User: The target is a bacterial MarR-type helix-turn-helix domain protein, and the binder is a 63-residue minibinder.

Target sequence: MLESFVGYQIGKSSLSIKLAIKQMFISKGFDITPEQWGVLYTLSKEDGQYQNKLANKLLKQKPNITRLIDILEEKKLLIRKINTEDRRVYKVYLTEKGRKLAEAIYSHIVNFENKLCQELQKEEIVTLGKLLGKLTINS

Starting design: QKYTKEEGYELMDQFAYLMKREYGLDFDFSMINLDELDDDEFDEFMEAMFEEMDEFIEQLENQ

Folding the sequences together gives this model.
Amino acid sequence: MLESFVGYQIGKSSLSIKLAIKQMFISKGFDITPEQWGVLYTLSKEDGQYQNKLANKLLKQKPNITRLIDILEEKKLLIRKINTEDRRVYKVYLTEKGRKLAEAIYSHIVNFENKLCQELQKEEIVTLGKLLGKLTINS
Amino acid sequence: QKYTKEEGYELMDQFAYLMKREYGLDFDFSMINLDELDDDEFDEFMEAMFEEMDEFIEQLENQ
């Protein structure tokens, strides 16, 4: 029935992956959620980003990304700085604590990814990413 | 608290069975290991699991 629709197959996989990674975060005692880690990791690759750029990279709506940044700032894992070129928006930067936490969790994420993809060949993983990137609702 | 770990595994199996029977969706929860959670961690996970499963079902019914 719904198995013939790729959107529902993606939704099914997303739920099972989300639950598995949540269980891993809880079992390891990490003080942040997988969603919050995504923000920290993105900044670890390119620090000092505008909030809207982070939202686009993480496929988040503006109120959702604002909430994530607020929580992480309260935890002192990132800070906001006024951009001297556009004082209406803030750039977001990792703190030392935020960078250390992002790095500490990364190895566990890699291990999780390896287990998740254990039945896939390396070429299949690359192809899957490309195929998912082609899916669009905008046109 | 409300559930044992054995019941947690059974609930996941029942959800997977129902989803396969009613919708043809093959869930795989084999990566979840409830036995590595202490009692508080287990309660936290079960709460999150019910929220995510309820949200998923709601999305199916609202299509």
């Amino acid at each position: 029935m719904l198995e013939s629709f790729v959107g529902y197959q993606i939704g099914k996989s997303s739920l099972s992956i989300k639950l598995a990674i949540k269980q891993m975060f809880i079992s390891k005692g990490f003080d942040i959620t997988p969603e919050q880690w995504g923000v920290l990791y993105t900044l670890s690759k390119e620090d000092g980003q505008y909030q809207n750029k982070l939202a686009n990279k993480l496929l988040k709506q503006k109120p959702n990304i604002t909430r994530l940044i607020d929580i992480l700032e309260e935890k002192k894992l990132l800070i906001r700085k006024i951009n001297t070129e556009d004082r209406r928006v803030y750039k977001v930067y990792l703190t030392e604590k935020g960078r250390k936490l992002a790095e500490a969790i990364y190895s566990h994420i890699v291990n999780f990814e390896n287990k998740l993809c254990q039945e896939l060949q390396k070429e299949e993983i690359v192809t899957l990413g490309k195929l998912l990137g082609k899916l669009t609702i905008n046109s | 608290q409300k559930y044992t770990k054995e019941e947690g595994y059974e609930l996941m199996d029942q959800f997977a069975y129902l989803m396969k029977r009613e919708y043809g969706l093959d869930f795989d929860f084999s990566m979840i290991n409830l036995d590595e959670l202490d009692d508080d961690e287990f309660d936290e996970f079960m709460e999150a699991m019910f929220e995510e499963m309820d949200e998923f079902i709601e999305q199916l019914e609202n299509q």

How does this design sit on the target?

Reply: It lays two helices and the long loop between them against a mostly helical surface. From the first helix, F15 rests on target L15 and Y23 on target L2. The loop runs from L25, against target L2, Y8 and K12, past M31 and I32 to L37, against target Q23, I26 and S27. The second helix travels back from target I26 to target Y8, and along the way its E52 forms salt bridges with target K18 and K22.

All structures here are computed rather than measured, so every effect on binding is a prediction.

User: Each step edits the best design so far, which we can call the parent. What does E36→F do?

Reply: Predicted affinity decreases sharply. In the parent, this loop glutamate hydrogen bonds to target Q23, while the variant has no reliable placement on the target. A phenyl ring cannot accept that bond, which suggests that this spot suits a polar side chain.

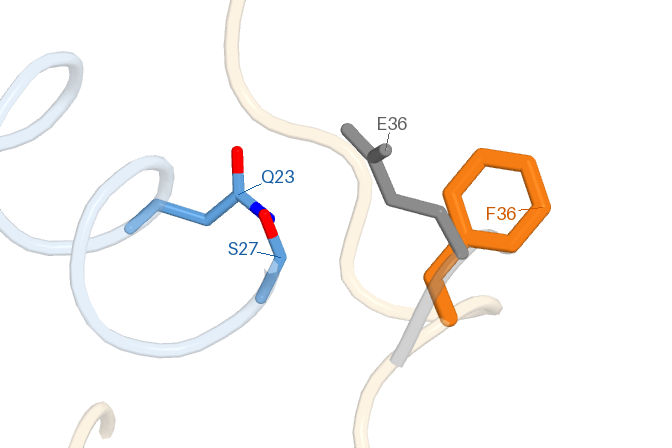
E36→F beside target Q23 and S27, with the old side chain in gray, the new one in orange and target residues in blue. Dashes in these pictures mark polar contacts in a single prediction; some don't hold up in repeat predictions, and the text doesn't count them.

User: What about E22→Y, in the first helix?

Reply: It ranks worse than the parent. Binder E22 only grazes target M1, and with tyrosine the binding arrangement becomes uncertain. So faint a contact does little to explain the loss.

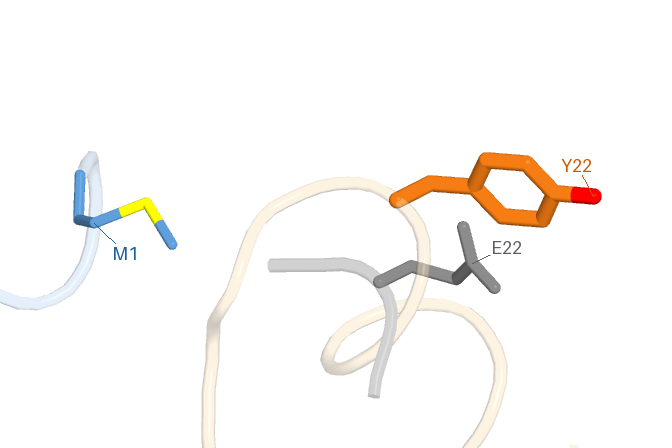
E22→Y shown with target M1.

User: How does L25→F fare in the loop?

Reply: The calculation strongly disfavors it. The leucine nestles among target L2, Y8 and K12, but no dependable complex emerges with phenylalanine. Both side chains are hydrophobic, so the likely problem is fitting a larger, flat ring into that space.

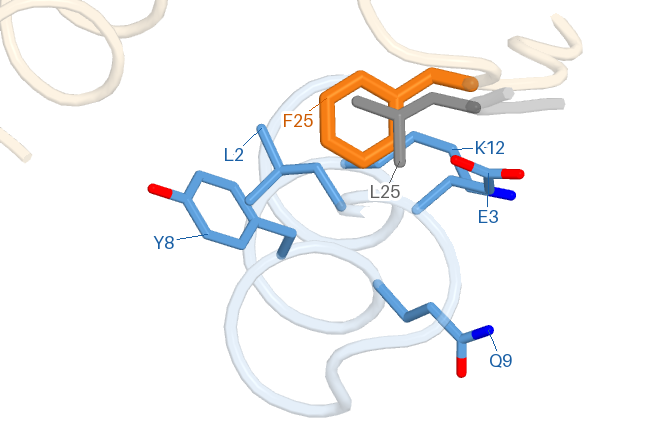
L25→F among target L2, E3, Y8, Q9 and K12.

User: And F56→K, in the second helix?

Reply: The predicted effect is strongly negative. Binder F56 lies over target G11, K12 and L15, where glycine's lack of a side chain leaves room for a ring. The variant's position is unresolved, but lysine would plausibly give up that broad packing and bring a positive charge close to target K12.

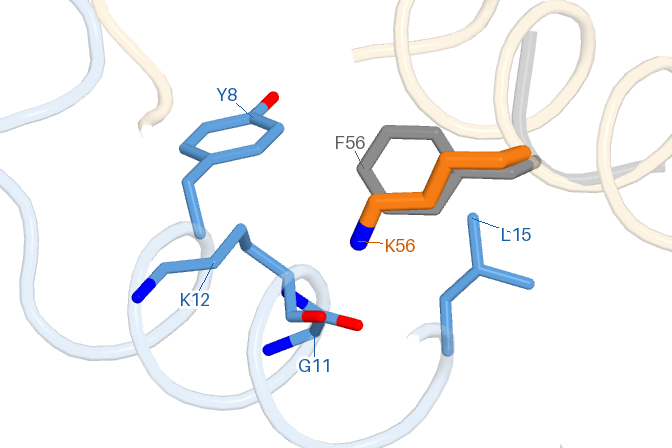
F56→K laid onto the parent's pose, with target Y8, G11, K12 and L15.

User: What happens with L37→S?

Reply: The design ranks far worse. Near the end of the loop, L37 covers target Q23, I26 and S27, and with serine the binder cannot be placed with confidence. A short, polar side chain probably cannot replace leucine's nonpolar contact with target I26.

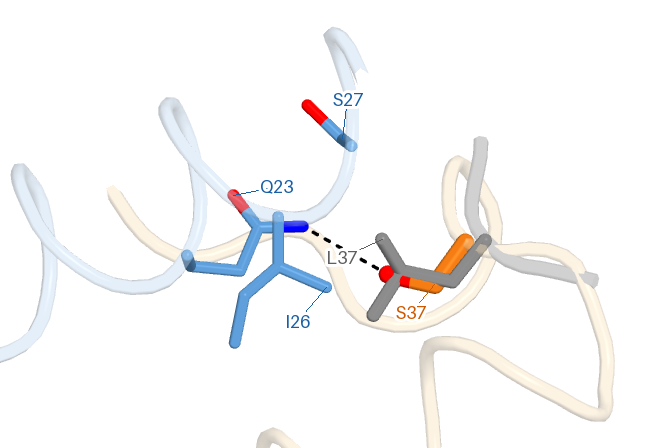
L37→S next to target Q23, I26 and S27.

User: Staying in the loop, what does M31→G do?

Reply: It is predicted to be highly deleterious. M31 reaches target F112, K115 and L116, and is the binder's only steady link to that part of the chain. No trustworthy pose remains with glycine. Removing the side chain and making the loop more flexible could both contribute.

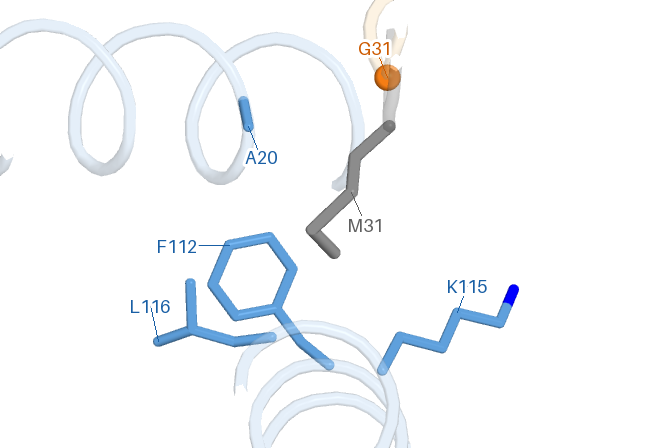
M31→G with target A20, F112, K115 and L116.

User: What about Q63→V, at the binder's C-terminus?

Reply: This edit is predicted to be about neutral, and the parent stays. Glutamine both hydrogen bonds to target Y8 and leans against it, whereas valine keeps only the packing. The bond may be worth little, as is common at exposed chain ends where water competes for it.

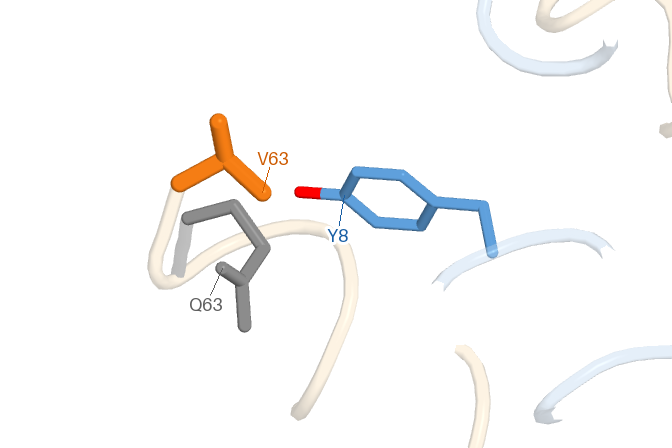
Q63→V beside target Y8.

User: How does L25→Y compare with the parent?

Reply: Predicted affinity decreases steeply. Leucine's fit against target L2, Y8 and K12 gives way to an uncertain complex, as it does with phenylalanine. The ring fares badly with or without a hydroxyl, which points to its size or shape.

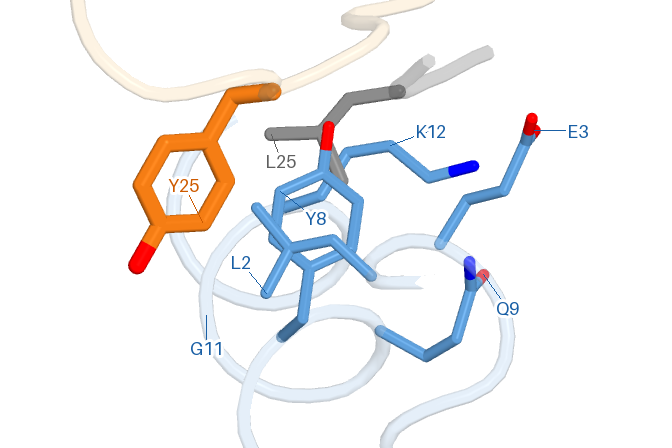
L25→Y surrounded by target L2, E3, Y8, Q9, G11 and K12.

User: What does Q59→W do in the second helix?

Reply: Predicted affinity increases, and this variant becomes the parent. Q59 has no lasting contact with the target, while tryptophan settles against target Y8 and G11, next to the patch under binder F56. The hydrogen bond from binder Q63 to target Y8 disappears. The broad indole ring seems to cover enough new surface to outweigh that, consistent with the neutral result for Q63→V.

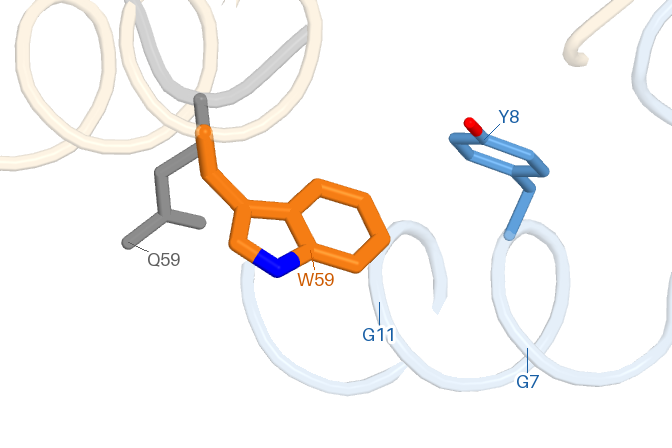
Q59→W with target G7, Y8 and G11.

User: With W59 in place, what about Y23→L?

Reply: It ranks far worse than the new parent. Either residue at this first-helix position touches target L2 and forms a backbone-to-backbone hydrogen bond with it. Elsewhere, binder M31 trades target L116 for A20, and binder E52 gains packing against target K18. The tyrosine may help set how the whole binder sits, though its direct contacts do not explain so large a drop.

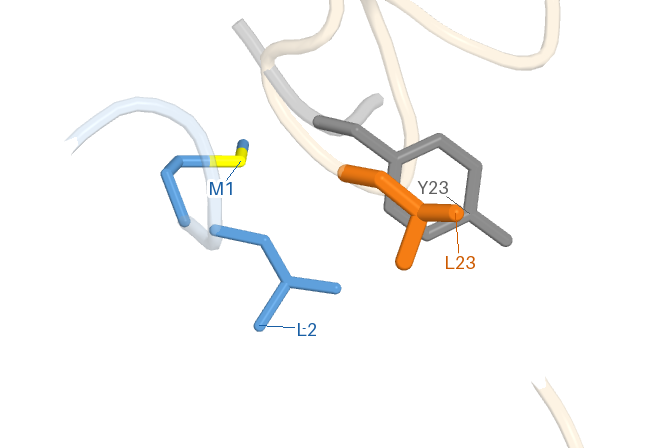
Y23→L near target M1 and L2.

User: And K20→S, in the same helix?

Reply: The predicted effect is negative. Lysine just brushes target M1, and serine makes no persistent contact. That difference is small, so serine's weaker tendency to form a helix may matter more.

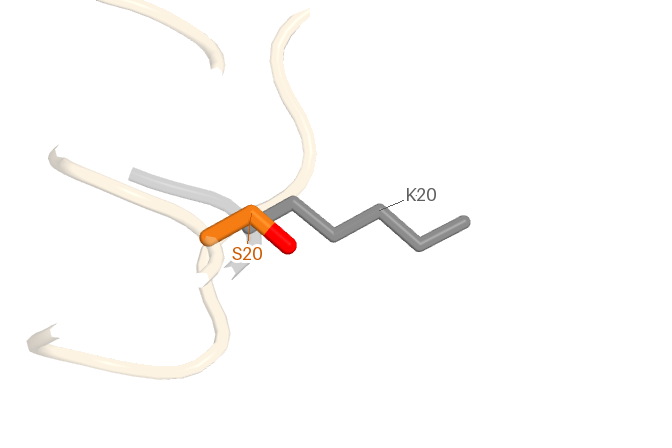
K20→S, with no target residue near enough to be drawn.

User: How does F15→Y fare?

Reply: It is disfavored by the calculation. Both rings reach from the first helix to target L15, so the contacts offer no clear reason. One possibility is that the added hydroxyl sits in nonpolar surroundings without a partner.

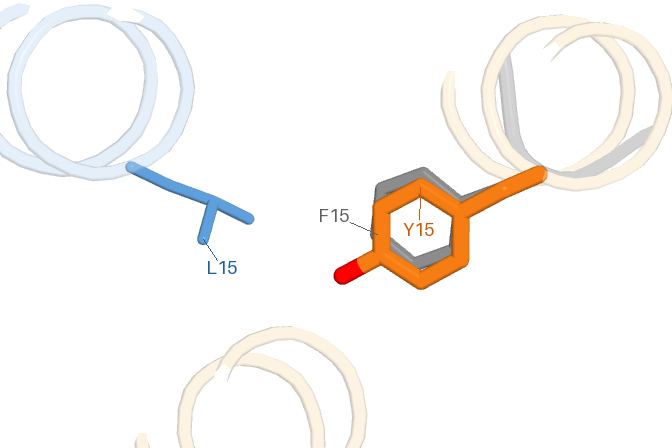
Binder edit F15→Y beside target L15.

User: Back in the loop, what does D26→W do?

Reply: The variant ranks worse. This position hydrogen bonds to target K12 through its backbone, and tryptophan keeps that bond without adding any packing. The cost may come from exposing a large hydrophobic ring, or from losing an aspartate that suits the loop's shape.

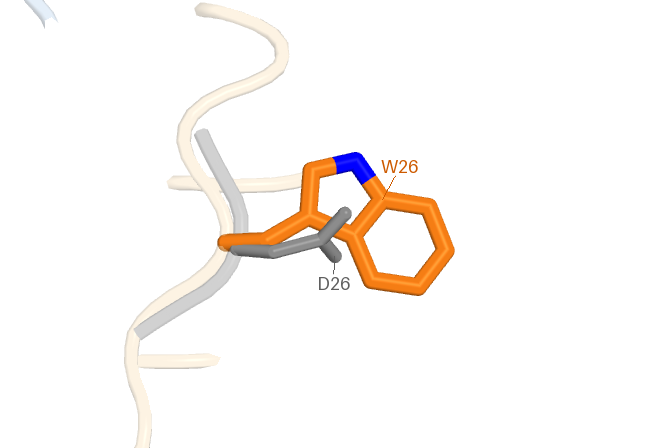
D26→W, with no target residue within drawing range.

User: What about E22→P?

Reply: Predicted affinity decreases. Proline, like glutamate, makes only a glancing contact with target M1. It can strain a helix, but tyrosine also ranks worse here, so glutamate itself may contribute something that the contacts do not reveal.

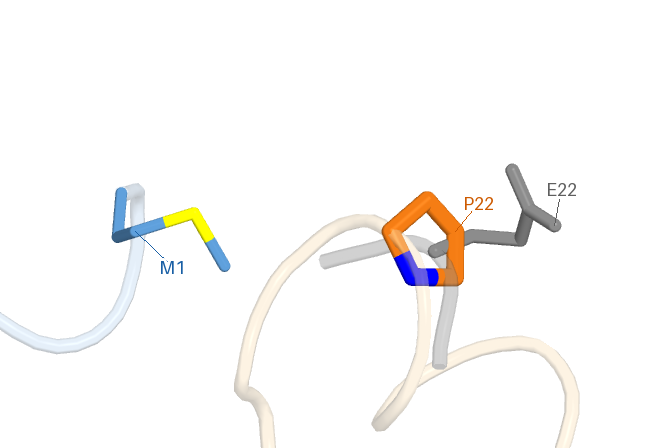
E22→P shown with target M1.

User: What is the effect of L60→W?

Reply: It is strongly disfavored by the calculation. Late in the second helix, L60 sits against target Y8, and the tryptophan variant has no well-defined binding position. With binder L25, W59 and Q63 already around that tyrosine, there may be no room for another large ring.

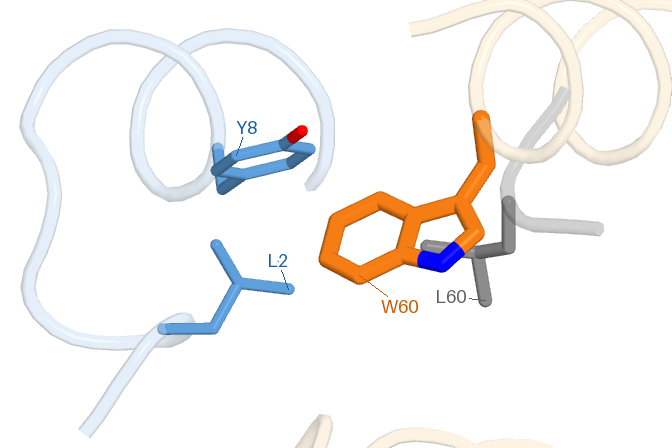
L60→W alongside target L2 and Y8.

User: And L37→I?

Reply: That step ranks far worse. Isoleucine keeps leucine's contact with target Q23 but loses target I26 and S27. Other losses follow: binder I32 leaves target Q23, binder L25 leaves target Y8, and the backbone bond between binder Y23 and target L2 breaks. Branching closer to the backbone may displace the whole loop. Together with the serine result, this suggests that leucine's particular shape and reach matter.

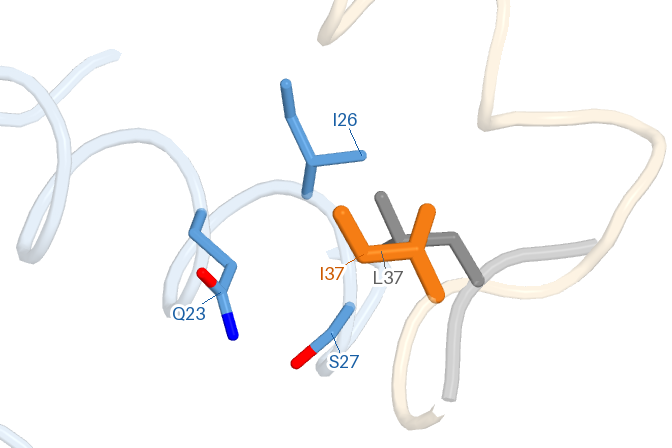
L37→I with target Q23, I26 and S27.

User: How does I32→M come out?

Reply: It is predicted to be deleterious. Methionine touches target L19, A20 and Q23, just as isoleucine does. However, binder M31 loses target F112 and L116, and binder L37 loses target I26. The longer side chain appears to keep its own partners at the expense of other loop residues.

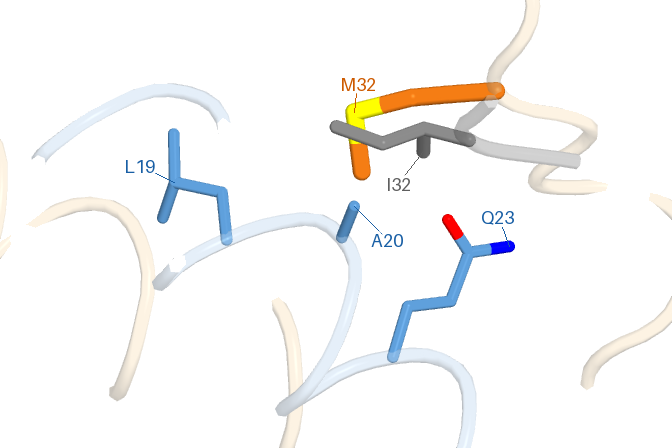
I32→M against target L19, A20 and Q23.

User: What does E41→Q do?

Reply: The calculation favors it, and it is carried forward. Early in the second helix, E41 rests against target I26. Glutamine preserves that contact and adds a hydrogen bond to the backbone of the same residue. Its amide can donate a hydrogen to a backbone carbonyl, which a charged glutamate cannot, and that probably accounts for the gain.

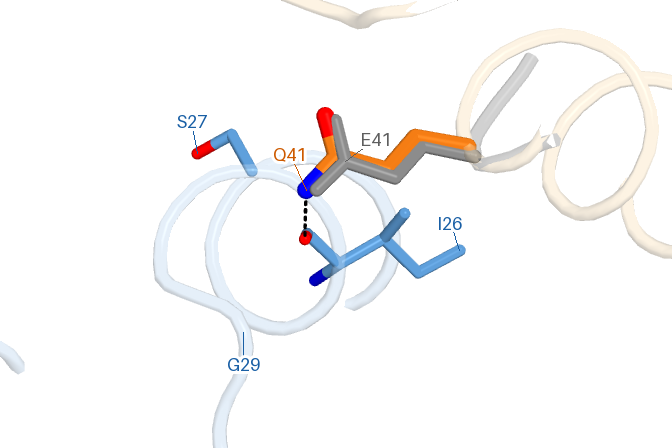
E41→Q near target I26, S27 and G29.

User: Which design is best overall?

Reply: The one carrying E41→Q/Q59→W. It ranks far better than the starting design, and its interface is predicted with confidence.

Final sequence: QKYTKEEGYELMDQFAYLMKREYGLDFDFSMINLDELDDDQFDEFMEAMFEEMDEFIEWLENQ

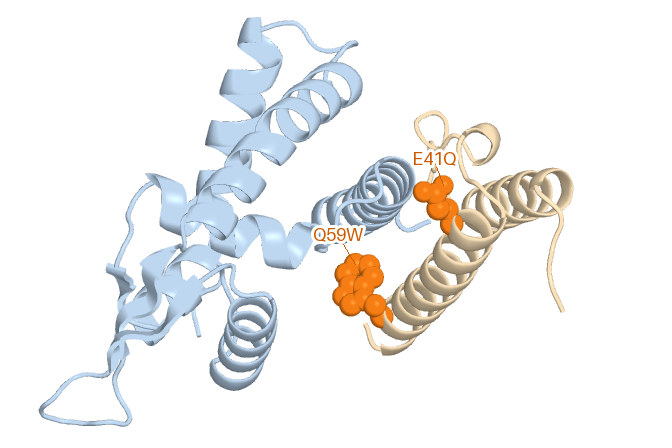
The whole final complex, with the target in pale blue, the binder in pale orange and the side chains from E41→Q/Q59→W as orange spheres.

User: So what does this target want from a binder?

Reply: The predictions favor a closely fitted hydrophobic loop. That means leucine at 25 against target L2, Y8 and K12, methionine at 31 reaching target F112, K115 and L116, isoleucine at 32 on target L19, A20 and Q23, and leucine at 37 over target Q23, I26 and S27. On the binder's helices they favor aromatic rings at F15, Y23, F56 and W59, the last two covering target G11, with a smaller leucine at 60.

The favored polar residues have specific partners: binder E36 bonds to target Q23, and binder Q41 to the backbone of target I26. Binder E52 keeps its salt bridges to target K18 and K22, though no edit tests their value.

The predictions argue against rings at binder positions 25, 26, 36 and 60, lysine at 56, and much shorter side chains at 31 or 37. They also prefer keeping K20 and E22, despite their minimal contact. Even conservative swaps at 15, 32 and 37 lower predicted affinity, so this surface appears to need the matching shape as well as hydrophobicity.